Target, a GNAT family acetyltransferase from Geomicrobium: MEIRQARMGDEKPMSYLITQLGYPTSIEQMKERFEQIHSHSDYRTWLAFVDEEVVGLIAAVKSYFYEKDGEYVRIVAFVVDGEHRGQGVGRRLMQRAEDWATSIGAFTMALNSGANEERTNAHEYYKKAGFLETNVGFTKSMK

Starting binder, a nanobody (VHH), numbered sequentially rather than by an antibody scheme: QVQLVESGGGLVQPGRSLRLSCAASGYTLSSKYVAWYRQAPGKQRELVASITSGGSTNYADSVKGRFTISRDNGKNTVYLQMNSLKPEDTAVYYCNVIRAVYWGQGTQVTVSS

The site on the target combined helix residues K12, P13, Y16, I27 and E28, strand residues including F49, E53 and V54, and acidic loop residues including D10, D51, E52, D81 and E83. Every structure and change in binding described here was computed, and none was measured.

In the starting binder, CDR3 residues 96 to 101 lay across this site, with several backbone hydrogen bonds to target K12. From CDR1, K32 formed a salt bridge with target E53 and Y33 rested on target Y16. Framework residues Y37 and W103 leaned on target K12 and I27.

Carrying Y33->F/T52->I/Y102->R, the binder was predicted to bind worse than the starting design. In CDR1, F33 rested on target Y16 as the tyrosine had, while CDR2 position 52 made no lasting contact in either form. In CDR3, R102 gained a salt bridge with target E52, but binder N96 lost its hydrogen bond to target K12, and binder W103 left target I27. The new charge pair may not have covered those losses. The starting design was kept.

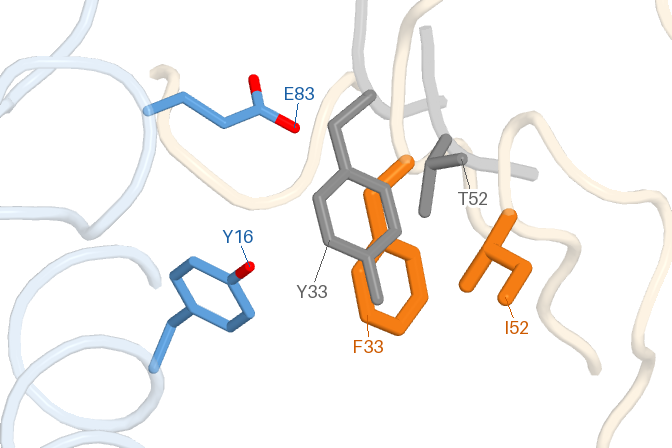
Y33->F and T52->I near target Y16 and E83, with old side chains gray, new ones orange and target residues blue. Throughout, dashed lines are the polar contacts of just the one model drawn; a bond that most other predictions lack is treated as absent in the text.

In silico, Y27->R/Y33->H/I98->V raised affinity for the target. In CDR1, H33 exchanged the tyrosine's contact with target Y16 for packing and a hydrogen bond with target E83, a plausible partner for a ring that can donate hydrogen bonds. R27 had no stable contact. In CDR3, the smaller V98 stayed on target Y16, although the backbone hydrogen bond to target K12 disappeared. No single substitution could be credited, and all three were carried forward as the best design so far.

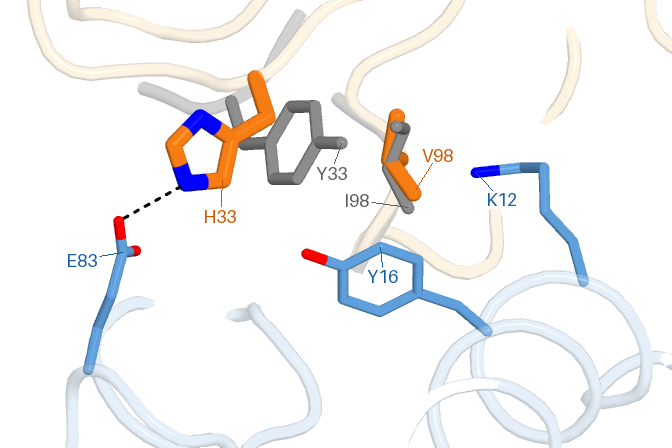
I98->V and Y33->H with target K12, Y16 and E83.

The Y102->R variant showed essentially unchanged predicted binding. The tyrosine had only grazed target K12, and the arginine found no lasting partner this time. Added positive charge apparently did little without a contact to use it, and the substitution was not kept.

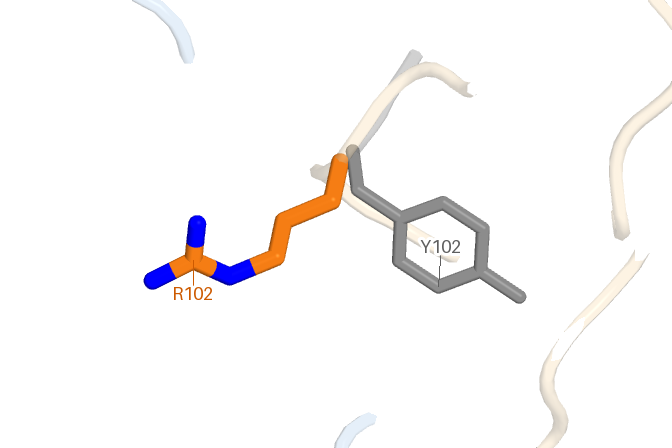
Y102->R, with no target residue near enough to be drawn.

For R99->G, the computed verdict was much weaker binding. In CDR3, R99 had packed against target Y16 and formed salt bridges with target E53, D81 and E83. Glycine preserved only the backbone hydrogen bond to target V54. New hydrogen bonds from binder H33 and S53 evidently could not replace a long, positive side chain among acidic residues, so arginine stayed.

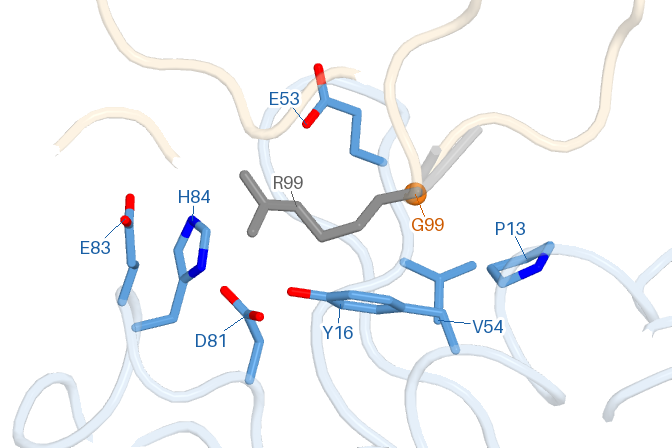
R99->G with target Y16, E53, V54, D81 and E83.

N96->D/V101->M pushed predicted binding sharply downward. Binder N96 had lain against target K12, and V101 had nestled among target D10, P13 and F49. The variant could not be placed reliably, so its contacts were unknown. Methionine may have been too long for the valine's niche, but the aspartate could also have been responsible. Neither was retained.

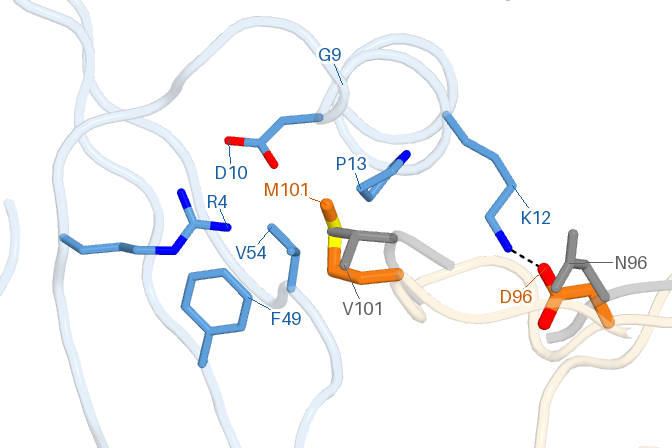
V101->M and N96->D with target D10, K12, P13 and F49.

The modelled grip of the R99->Y variant loosened greatly. Tyrosine packed broadly, reaching target P13 and L17, and hydrogen-bonded to target Q20 and D81. However, the arginine's salt bridges were gone, and binder H33 no longer packed against target E83. The variant was dropped, and it suggested that filling this acidic space with a neutral ring was a poor trade.

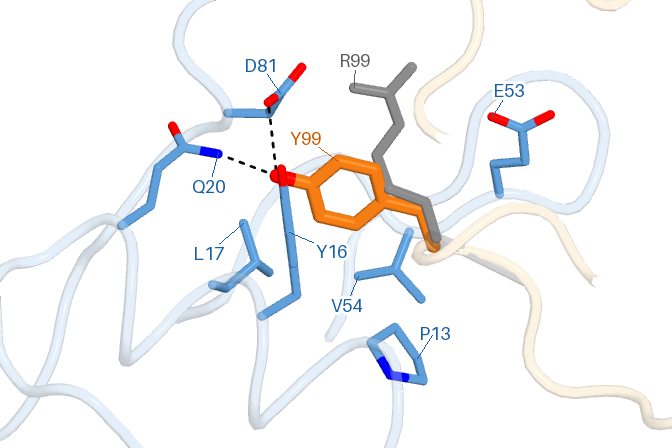
R99->Y with target P13, Y16, L17, Q20, E53 and D81.

With V98->E/R99->L/Y102->L in CDR3, the binder was expected to bind worse than the best design so far. E98 stayed against target Y16 and regained the backbone hydrogen bond to target K12, while L102 made no lasting contact. L99 packed against target Y16, L17 and V54 but could form no salt bridges. Lost charge pairing was a likely contributor, though the effects were not separated, and the set was discarded.

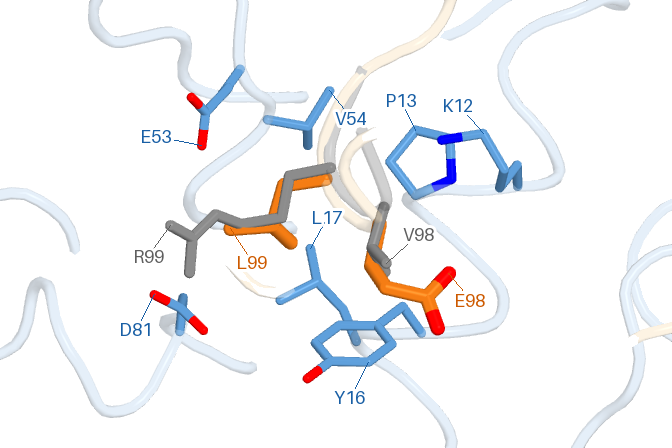
R99->L and V98->E with target K12, Y16, L17, E53, V54 and D81.

In silico, N96->G/R99->P lowered affinity substantially. It removed both the asparagine beside target K12 and the arginine among the target's acids, and no trustworthy pose emerged. Proline lacks a backbone NH and restricts the chain, so it might also have disrupted the backbone pairing with target V54. The best design so far stood.

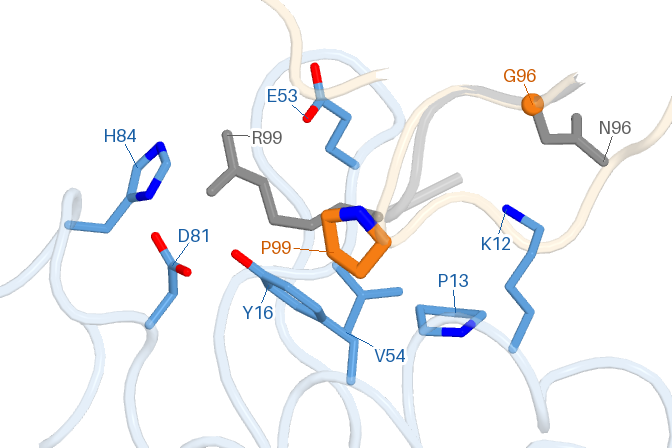
R99->P and N96->G laid onto the earlier design's pose, with target K12, Y16, E53, V54 and D81.

The H33->Y/V98->A variant showed far poorer predicted binding. It replaced the histidine that bonded to target E83 and shortened the side chain resting on target Y16. Its pose was too uncertain to interpret. Since the starting design had held a confident place in the comparison with Y33 and I98, suspicion fell partly on the small alanine, but this pair could not settle the matter. H33 and V98 remained.

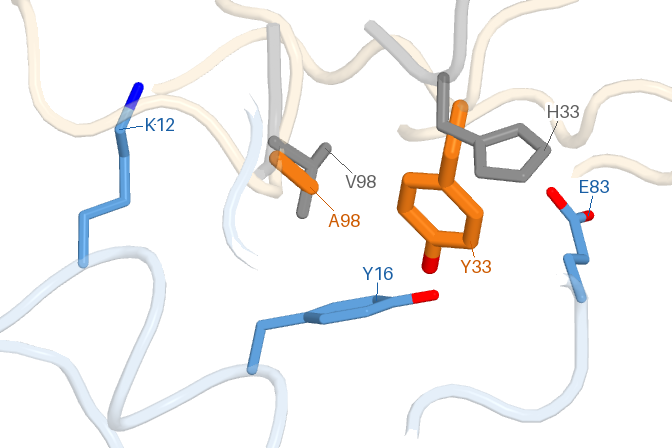
V98->A and H33->Y with target K12, Y16 and E83.

For N96->G alone, the computed verdict was improved binding. Glycine barely brushed target K12, where asparagine had packed, yet binder Y102 gained a backbone hydrogen bond to that lysine and binder R27 formed a salt bridge with target E52. Some packing by binder Q1 and H33 was lost. Removing the side chain may have let CDR3 settle more comfortably around target K12. This became the best design so far, and it pointed to proline as the likely problem in N96->G/R99->P.

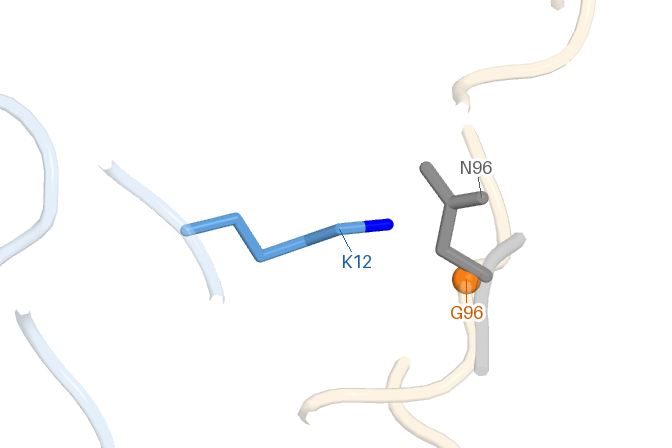
N96->G beside target K12.

K32->N/V97->D/V101->E drove predicted binding far downward. Binder K32 had paired with target E53, V97 had packed against that same residue, and V101 had sat beside target D10, P13 and F49. No reliable pose was found. Removing a positive charge and adding negative ones near these target acids could have caused repulsion, and the substitutions were not kept.

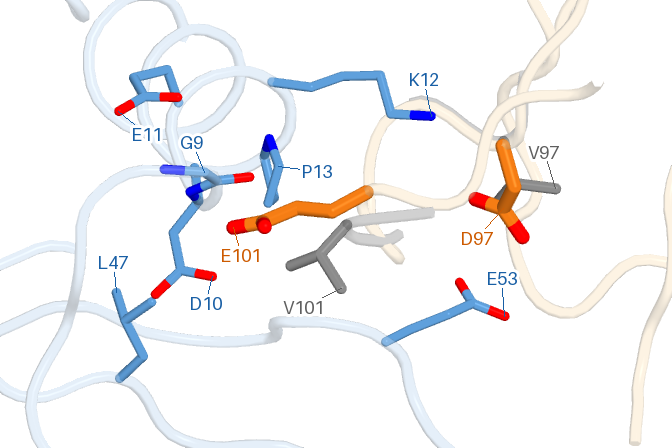
V101->E and V97->D laid onto the earlier design's pose, with target D10, K12, P13 and E53.

The modelled grip of the K32->N/G96->D/R99->K variant loosened markedly. N32 held target E53 by a hydrogen bond instead of a salt bridge, and binder R27 lost target E52. Yet D96 gained a salt bridge with target K12, and K99 kept the arginine's acidic partners. The contacts did not explain so large a drop. The variant was set aside, a reminder that plausible charge pairs need not add up to a better prediction.

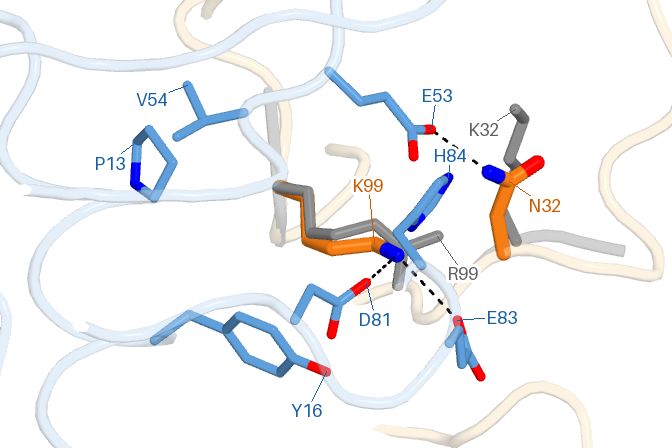
R99->K and K32->N with target Y16, E53, V54, D81 and E83.

Carrying R27->K/S53->L/V101->I, the binder was predicted to bind worse than the best design so far. K27 preserved the salt bridge with target E52. In CDR2, leucine could not make the hydrogen bond that binder S53 had formed with target E83. I101 still touched target D10 and P13 but lost F49, despite being larger than valine. Either loss might have mattered, and none of the substitutions went forward.

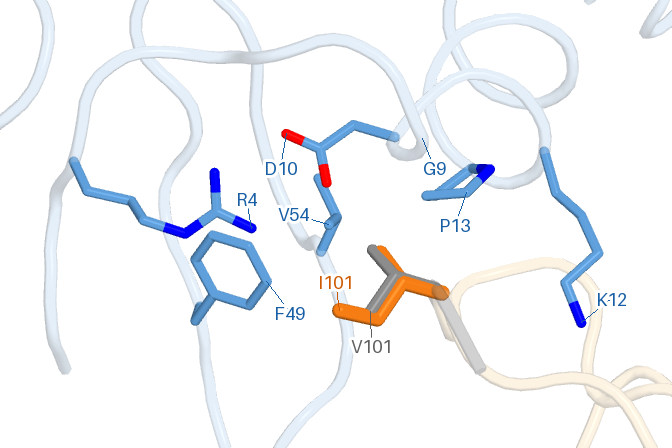
V101->I with target D10, P13 and F49.

In silico, R99->T reduced affinity for the target. Threonine kept the backbone link to target V54, packed against target Y16 and hydrogen-bonded to target E53. Short and neutral, it no longer engaged target D81 or E83, and binder R27 also lost its salt bridge. The result again suggested that arginine's reach and charge were useful here, and R99 was retained.

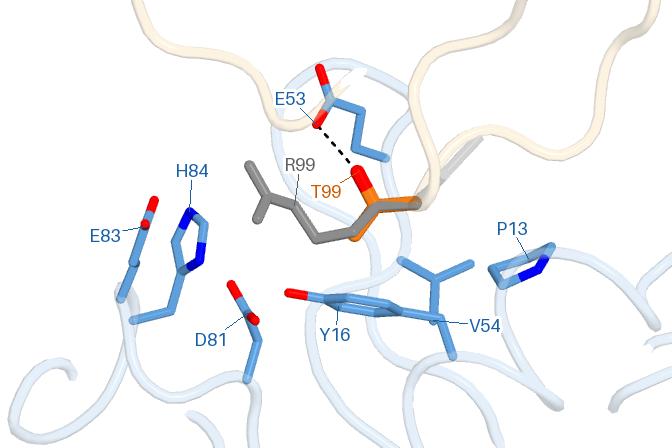
R99->T with target Y16, E53, V54, D81 and E83.

The A100->M/Y102->R variant showed better predicted binding. Both CDR3 positions kept their backbone hydrogen bonds to target K12, and methionine added packing against target E52 and E53, whose side-chain carbons offer some nonpolar surface. Binder Q1 and H33 regained packing, while R27 lost its salt bridge and V97 left target E53. Because Y102->R alone had been neutral, methionine was the likelier source of the gain, but it was never tested alone. Both were carried into the new best design so far.

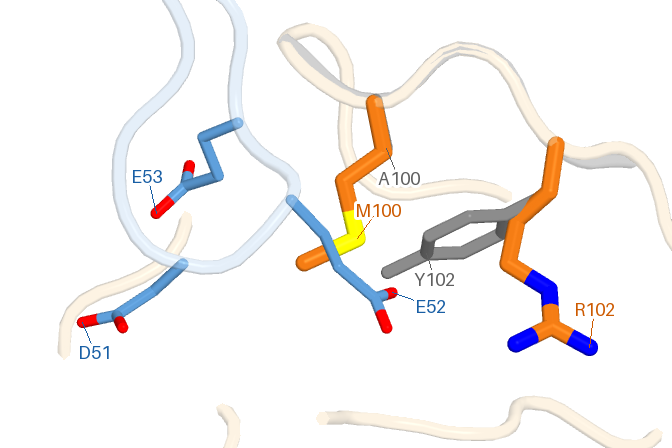
A100->M and Y102->R near target D51, E52 and E53.

For V98->G, the computed verdict was much weaker binding. Valine had packed against target Y16, which glycine only grazed. Binder H33 moved onto that tyrosine and lost its hold on target E83, and new contacts from binder R27 to target D51 and E53 did not compensate. Valine may have both covered the ring and steadied the neighbouring loops, and it was kept.

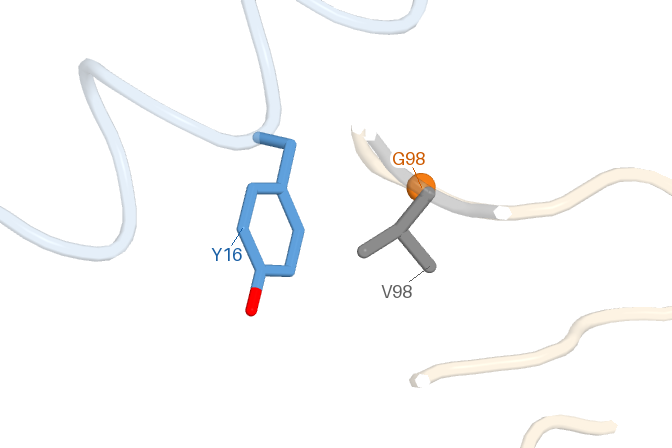
V98->G beside target Y16.

The best design overall carried Y27->R/Y33->H/N96->G/I98->V/A100->M/Y102->R. It was predicted to bind far better than the start, with a confidently modelled interface in which binder R27 paired with target D51.

Final binder: QVQLVESGGGLVQPGRSLRLSCAASGRTLSSKHVAWYRQAPGKQRELVASITSGGSTNYADSVKGRFTISRDNGKNTVYLQMNSLKPEDTAVYYCGVVRMVRWGQGTQVTVSS

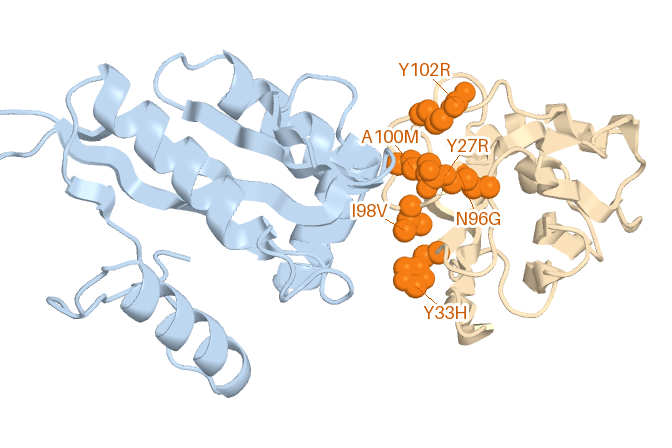
The whole final complex, with the target pale blue, the binder pale orange and the side chains that differ from the start as orange spheres.

Against this target, the predictions favored a CDR3 that used its backbone to hold target K12 and V54, with arginine at binder position 99 reaching target E53, D81 and E83. They favored a small branched side chain at 98 on target Y16, and glycine over asparagine at 96. With less certainty, since these were changed only in combination, they favored valine at 101 against target P13 and F49, methionine at 100 along target E52 and E53, lysine at 32 beside target E53, and histidine at 33 for target E83. Binder Y37 and W103, on target K12 and I27, were never varied.

The predictions argued against replacing binder R99, even with a side chain that packed more widely, and against stripping position 98 down to glycine. Designs that enlarged binder V101 or put acidic residues into CDR3 also fared worse, although other substitutions always accompanied those changes.